Q: What surface of the target does this nanobody cover? The target is a nucleotidase from Nitrososphaerota.

Target: MPVRIALDLDGVLTDSMGRWVEIWNSKYGRSRLSVEDIREWDFWRGLGITQETFNEVFDEVWRTWPLLRPMEEHIGEKVSRLASLGRVDIVSGRSSRHLPYVKSWLKQHGVRYNSIFLAVSPKSRLSHDVFIDDSPVEAVQIAGTARYVLLRDQPWNRGIPNSKYILRVKSLDEAFEKLAGEVFPRTLP

Starting binder: QVQLQQSGGGLVQAGGSLRLSCAASGRTSSIKFTGWFRQAPGKEREFVGGIEISTGLTTYADSVRGRFTISRDDAKATVYLQMNSLKPEDTAVYYCATLFDLSHLLRPEDYDIWGQGTQVTVSS

Structure prediction before any mutation:
């Protein structure tokens, strides 16, 4: 049976917080942010930003998807490399209403996948074998099921230490190397 | 009110280059995004590329990526479309259009103001 890999969208494939910050700075201008200032998952609460406003800006991130950059150059090729290890599904908490935008973005950047699941929370209830994700909450929950999560390094998750099932990575290529060398060493030559 | 005046265009041999201009006048601070569309005879108007004014970020349709470049001159409120390595398939009427609110960037029906159109003909 091929390994099933659950691959996150925002913060792993798409530079969604980079775009979020651009829109925020453009519209609300008074207090300029950078991605490196975002040091926790729900950072907006500490800035007096309502959840409604945070979500409205995030909706615009995806509505303007042609301007949304990938987290890494050559992202389609990097996902294809992951696919040499098993079945790759896109798995995201992103609202189902954004599906057309998400599919368009994935096509534009040459990202090939087996299945796509939006509006997923918690991801630990899925039957996937390994996860690549940037969420500190999802990472802890997945690890609690004795399954590996490759935690994509981001300013908002640096409080999560490595552990038996949480392996920090800085790129999809590093995720591939850890999967091939540490998680599934018998599945590669 | 915003008005768009296009210039440039014409006949060029395959492999050649052209530069189109889209000069905005009036309340140009209202413009959030300027897009380029094209329409070949008997075909629907299709997105070519565009630029977000606040950030300078550009995006392009796959058919022109790497050959066309969009730039701007803020002092002149003008957006340019530099078309290189032109192919007969690029033959169309080219339109610039502006959005006052960022909605769907690729849908012509969402754009608020349109330029008059400029013919580009690429001969083989």
């Amino acid at each position: 049976m091929p390994v099933r890999i659950a691959l996150d969208l925002d913060g792993v494939l798409t530079d969604s917080m980079g775009r979020w910050v651009e829109i925020w700075n453009s519209k609300y201008g008074r207090s300029r942010l950078s991605v490196e200032d975002i040091r926790e998952w729900d950072f907006w609460r500490g800035l007096g930003i309502t959840q409604e406003t945070f979500n409205e800006v995030f909706d615009e991130v995806w509505r303007t998807w042609p301007l949304l950059r990938p987290m890494e150059e050559h992202i389609g090729e990097k996902v294809s490399r992951l696919a040499s290890l098993g079945r790759v599904d896109i798995v995201s908490g992103r609202s189902s209403r954004h599906l057309p935008y998400v599919k368009s973005w994935l096509k534009q950047h040459g990202v090939r996948y087996n299945s796509i699941f939006l509006a997923v929370s918690p991801k630990s209830r899925l039957s996937h074998d390994v996860f690549i994700d940037d969420s500190p909450v999802e990472a802890v929950q997945i690890a609690g099921t004795a399954r590996y999560v490759l935690l994509r390094d981001q300013p908002w998750n640096r409080g999560i230490p490595n552990s038996k099932y949480i392996l920090r990575v800085k790129s999809l290529d590093e995720a591939f190397e850890k999967l091939a060398g540490e998680v599934f060493p018998r599945t590669l030559p | 009110q915003v008005q768009l005046q296009q210039s440039g265009g014409g006949l060029v041999q395959a492999g050649g280059s052209l530069r189109l201009s889209c000069a905005a006048s009036g309340r140009t601070s209202s413009i959030k995004f300027t897009g380029w569309f094209r329409q070949a005879p008997g075909k629907e108007r299709e997105f070519v590329g565009g630029i977000e004014i606040s950030t300078g970020l550009t995006t392009y349709a796959d058919s022109v990526r790497g050959r066309f470049t969009i730039s701007r001159d803020d002092a002149k409120a003008t957006v340019y479309l530099q078309m290189n390595s032109l192919k007969p398939e690029d033959t169309a009427v080219y339109y610039c259009a502006t959005l006052f609110d960022l909605s769907h960037l690729l849908r012509p029906e969402d754009y608020d103001i349109w330029g008059q159109g400029t013919q580009v003909t690429v001969s083989s």

A: It covers a mostly helical patch, including target residues R19, S26, T64, P66, L67 and Y101, using all three of its CDR loops. Numbering is sequential along each chain, with no antibody scheme. Every structure and binding effect here is computed rather than measured, and may be mistaken.

Q: Does the T59Q variant enhance the nanobody's binding?

A: No, it is predicted to reduce binding greatly. In CDR2, T59 packs against target P66 and L67 and hydrogen-bonds to the P66 backbone. With glutamine, no reliable complex emerges. Its longer side chain may carry the polar group past that backbone.

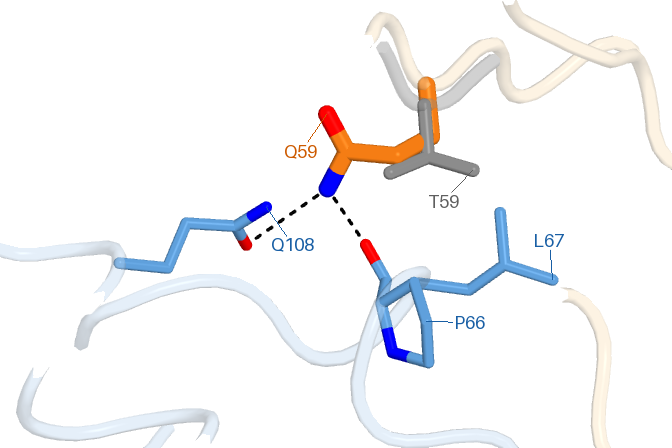
T59Q near target P66, L67 and Q108, with the old side chain gray, the new one orange and target residues blue. Here and below, any dashes link polar atoms that lie close in one sampled model; only those that persist from model to model count as bonds in the text.

Q: Would H104G be preferred over the starting design for engaging the target?

A: No, the starting design is predicted to bind far better. H104, in CDR3, rests against target Y101, and the variant has no dependable placement. Glycine removes the ring and may also loosen the loop.

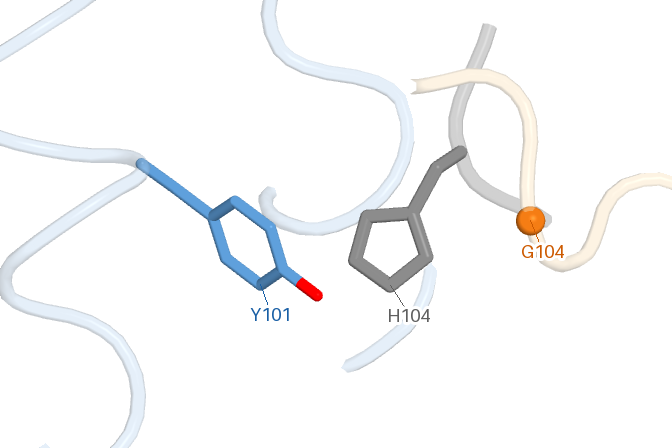
H104G, laid onto the earlier pose, beside target Y101.

Q: Suppose T59N were introduced. What would happen to binding?

A: It is expected to weaken sharply. The binding mode becomes uncertain, although asparagine is shorter than glutamine and can hydrogen-bond. Length alone therefore seems an incomplete explanation: threonine's branched shape and methyl group may matter against P66 and L67.

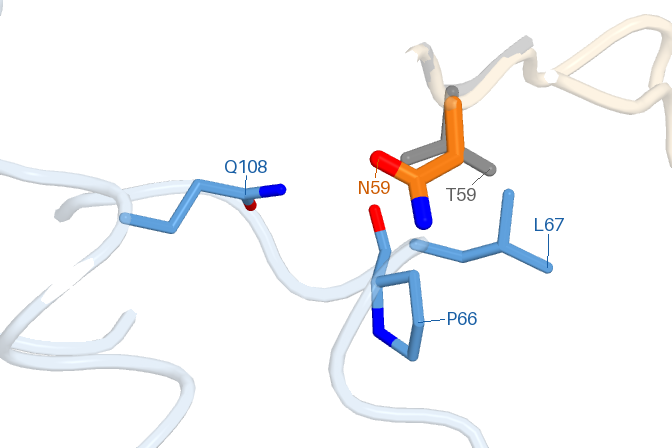
T59N, laid onto the earlier pose, near target P66, L67 and Q108.

Q: Is T59W affinity-enhancing, affinity-reducing or neutral?

A: Strongly affinity-reducing, by prediction. Tryptophan offers plenty of nonpolar surface, yet yields no trustworthy complex. Its double ring is probably too large for the space threonine occupies.

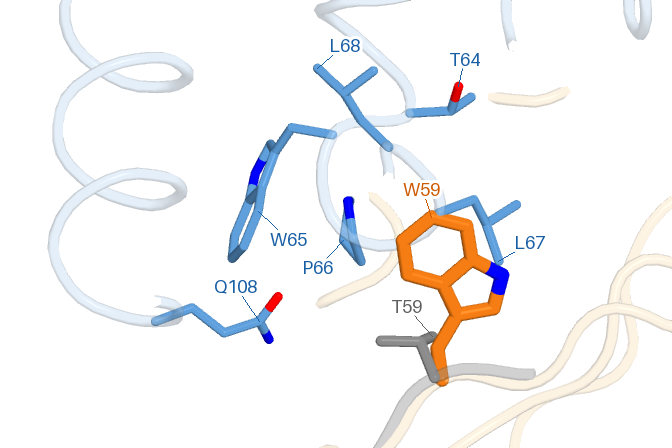
T59W, laid onto the earlier pose, near target T64 through L68 and Q108.

Q: Does L105F enhance binding?

A: No, predicted binding falls steeply. L105, in CDR3, packs against target T64, P66 and L67, while the phenylalanine variant cannot be placed with confidence. Both residues are hydrophobic, so the difficulty is plausibly the size and flatness of the ring.

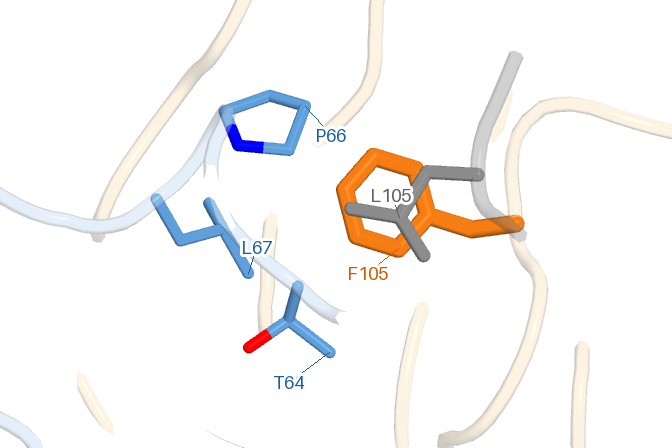
L105F with target T64, P66 and L67.

Q: Would T59E be preferred over the best design so far?

A: No, the starting design is expected to bind much better. No convincing complex forms. Glutamate would bring a charge against nonpolar P66 and L67 and cannot normally donate a hydrogen bond to the backbone. Since uncharged replacements also fare badly, the common cause is likely the loss of threonine's compact fit.

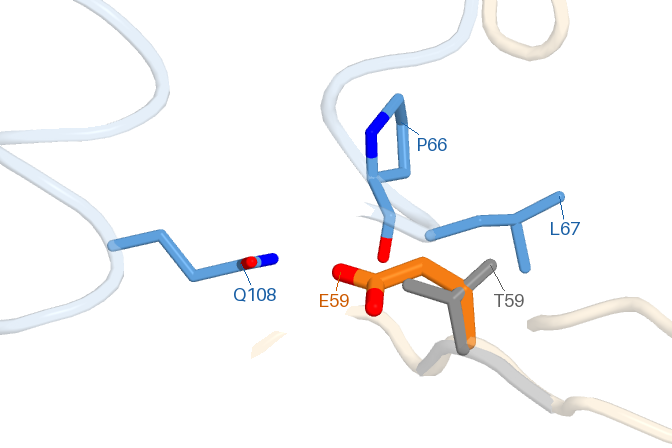
T59E, laid onto the earlier pose, near target P66, L67 and Q108.

Q: What would happen to binding with T58S?

A: Probably little change, according to the prediction. This CDR2 position only grazes target L67, whether it holds threonine or serine, so the lost methyl group seems to contribute little. The starting design stays the best so far.

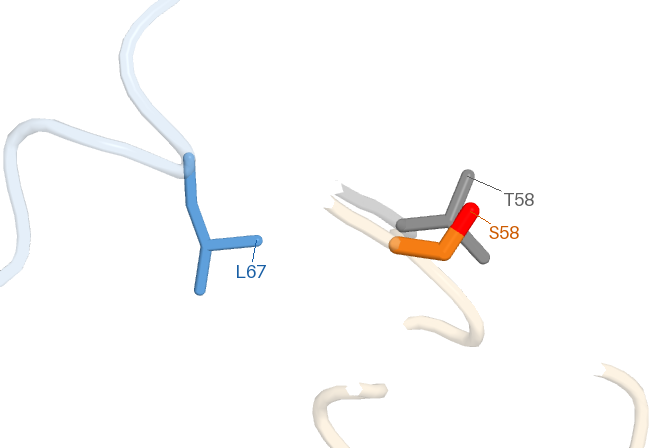
T58S beside target L67.

Q: How would you classify F33V?

A: As strongly affinity-reducing in the model. F33, in CDR1, lays its ring against target L67, and valine leaves the complex unresolved. The shorter side chain may fail to reach L67, or may support the neighboring binder loops less well.

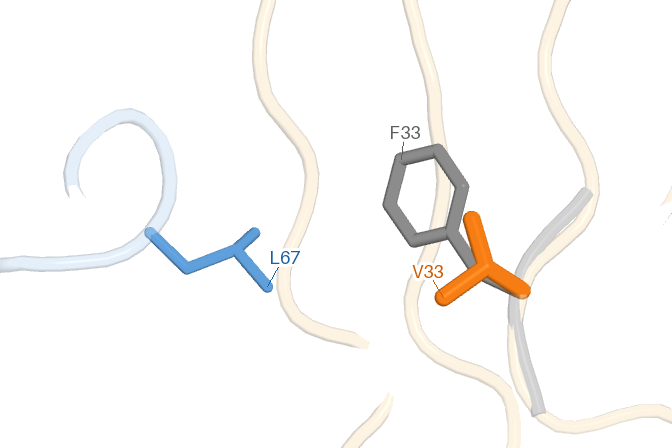
F33V, laid onto the earlier pose, beside target L67.

Q: Does L57S enhance binding?

A: No, predicted binding is essentially unaltered. L57, in CDR2, only brushes target R19, E22, L67 and R69. Serine gains a hydrogen bond to E22, but binder E52 now sits near target E22 and E60, which share its negative charge. The gain and the repulsion may cancel, and the mutation is not kept.

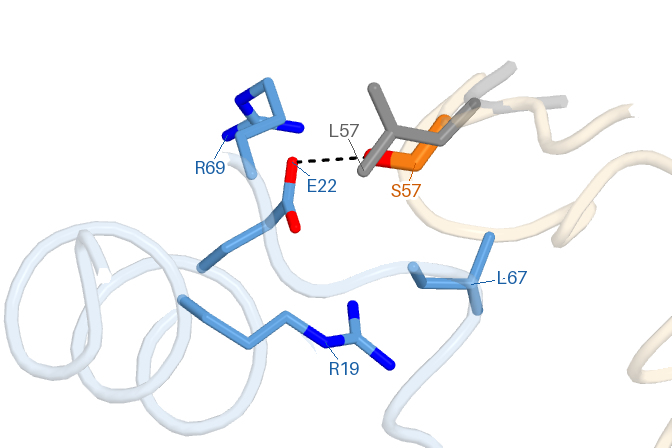
L57S among target R19, E22, L67 and R69.

Q: Would L102F be preferred over the best design so far?

A: Yes, it is predicted to bind far better. Leucine at this CDR3 position packs only against target T64. Phenylalanine reaches I23, K27 and E60 as well, and its backbone hydrogen-bonds to R63. The ring appears to fill a space between helices, where even charged residues offer nonpolar stretches of side chain. That seems to outweigh binder E52 coming near target E22. L102F is carried forward.

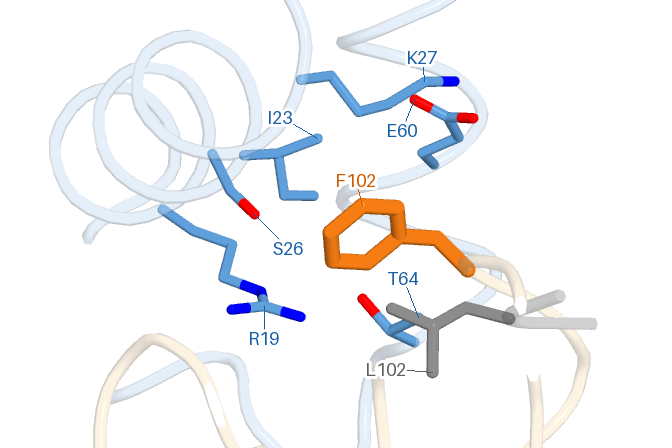
L102F among target R19, I23, S26, K27, E60 and T64.

Q: Suppose L106E were added to that design. What would happen?

A: Binding would likely improve, by prediction. In this design L106, in CDR3, packs against target W65 and P66, whereas glutamate hardly reaches them. Elsewhere, binder L57 gains packing against target R69, and binder H104 packs against R63 and hydrogen-bonds to Y101. The glutamate's own contacts do not explain the gain, which may come from the loops settling differently. L102F+L106E becomes the best design so far.

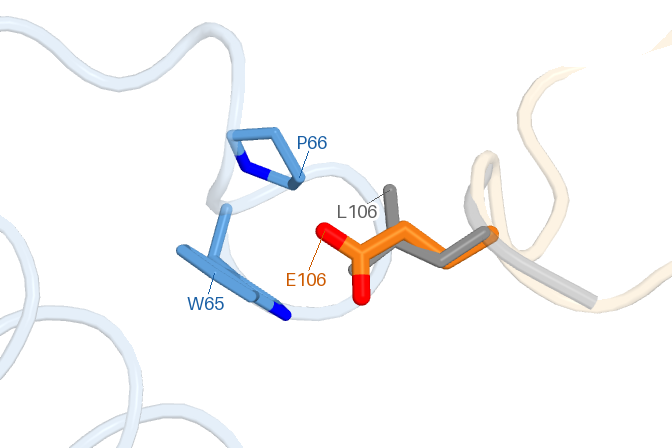
L106E beside target W65 and P66.

Q: On that background, is L105N affinity-enhancing, affinity-reducing or neutral?

A: It is predicted to be strongly affinity-reducing. Leucine still packs against target T64, P66 and L67, and asparagine gives no credible complex. The two are similar in size, which suggests that a polar amide is a poor match for this largely nonpolar spot.

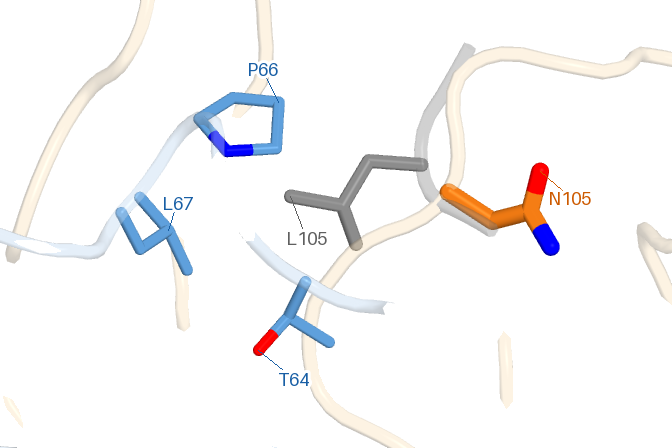
L105N, laid onto the earlier pose, with target T64, P66 and L67.

Q: Does F102L enhance binding, with E106 in place?

A: No, it greatly reduces predicted binding. Here F102 packs against target I23, S26, K27, E60 and T64. Leucine keeps only E60 and T64 and loses the backbone hydrogen bond to R63. Binder E52 is no longer close to target E22, but that relief evidently does not compensate. The ring is thus favored with either residue at 106.

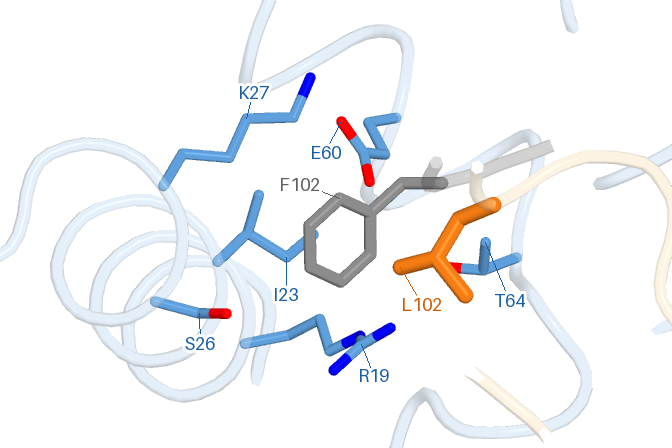
F102L among target R19, I23, S26, K27, E60 and T64.

Q: Would L57P be preferred over the best design so far?

A: No, L102F+L106E is expected to bind far better. Proline packs against target L67 in place of leucine's contact with R69, and binder F102 loses its contact with S26. These shifts seem small for such a drop. Since serine was tolerated in the starting design, proline's constraint on the CDR2 backbone is a plausible cause.

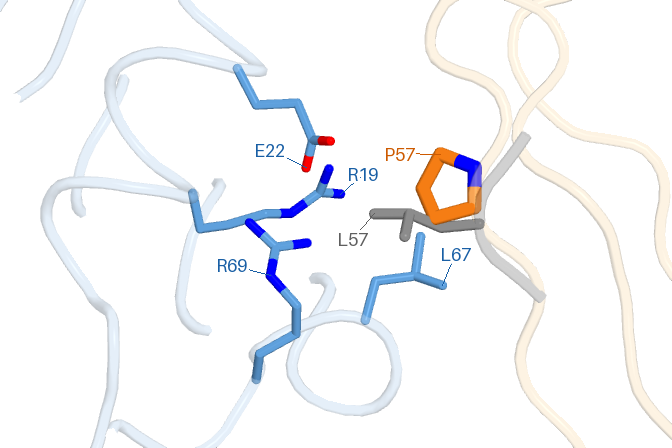
L57P among target R19, E22, L67 and R69.

Q: Suppose H104Y were introduced. What would happen?

A: Predicted binding would weaken. Tyrosine still packs against target R63 and Y101 but lacks histidine's hydrogen bond to Y101, and binder L57 loses its contact with R69. A ring seems to preserve the packing, while histidine's smaller size and ring nitrogens may suit the polar contact better.

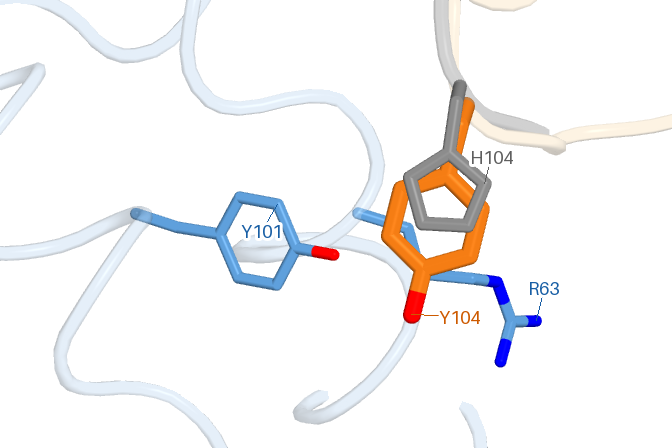
H104Y with target R63 and Y101.

Q: How would you classify L105G?

A: Strongly affinity-reducing, as modelled. Glycine removes the side chain that meets target T64, P66 and L67, and no reliable placement remains. Together with phenylalanine and asparagine, this suggests that the position needs both leucine's shape and its nonpolar character.

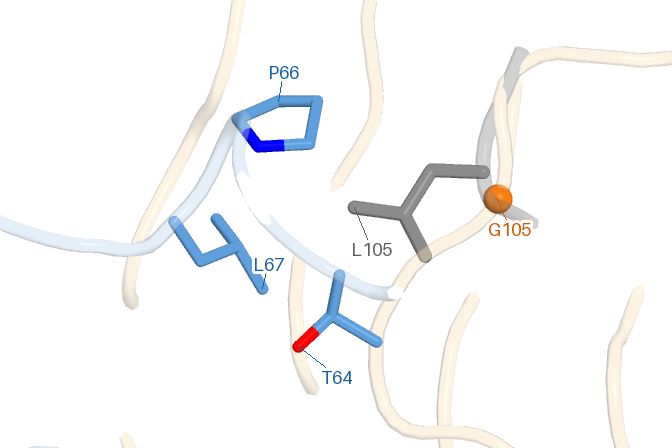
L105G, laid onto the earlier pose, with target T64, P66 and L67.

Q: Which design is best overall?

A: L102F+L106E, which has a confidently modelled interface and is predicted to bind far better than the start.

Final binder: QVQLQQSGGGLVQAGGSLRLSCAASGRTSSIKFTGWFRQAPGKEREFVGGIEISTGLTTYADSVRGRFTISRDDAKATVYLQMNSLKPEDTAVYYCATLFDFSHLERPEDYDIWGQGTQVTVSS

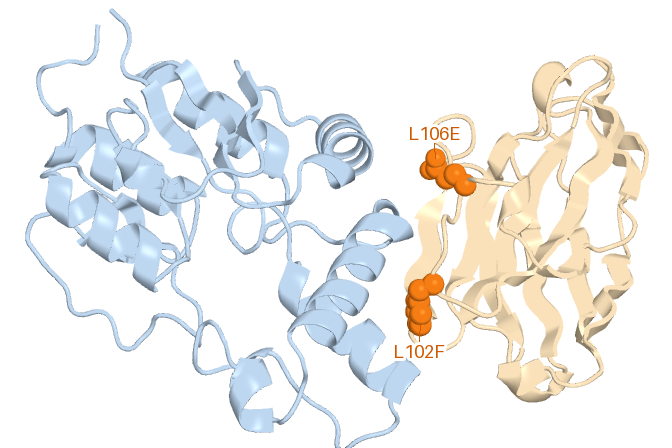
The whole final complex, with the target pale blue, the binder pale orange and the side chains of L102F+L106E as orange spheres.

Q: What does this target want from a binder?

A: The predictions favor a close fit around target T64, P66 and L67. On the binder, that means an aromatic ring at 33, a medium-sized aliphatic side chain at 105 and a compact threonine at 59. T59 still packs there in the final model, though its starting hydrogen bond is no longer seen.

They also favor phenylalanine at 102, reaching toward target I23 and K27, and histidine at 104, against R63 and Y101. Glutamate is preferred to leucine at 106, apparently indirectly. Binder E52 forms a salt bridge with target R19 while lying near E22, but no variant tests its contribution.

Positions 57 and 58 each tolerate serine in the starting design. The predictions argue against proline at 57, larger side chains at 59, valine at 33, a return to leucine at 102, glycine or tyrosine at 104, and a bulkier, polar or missing side chain at 105.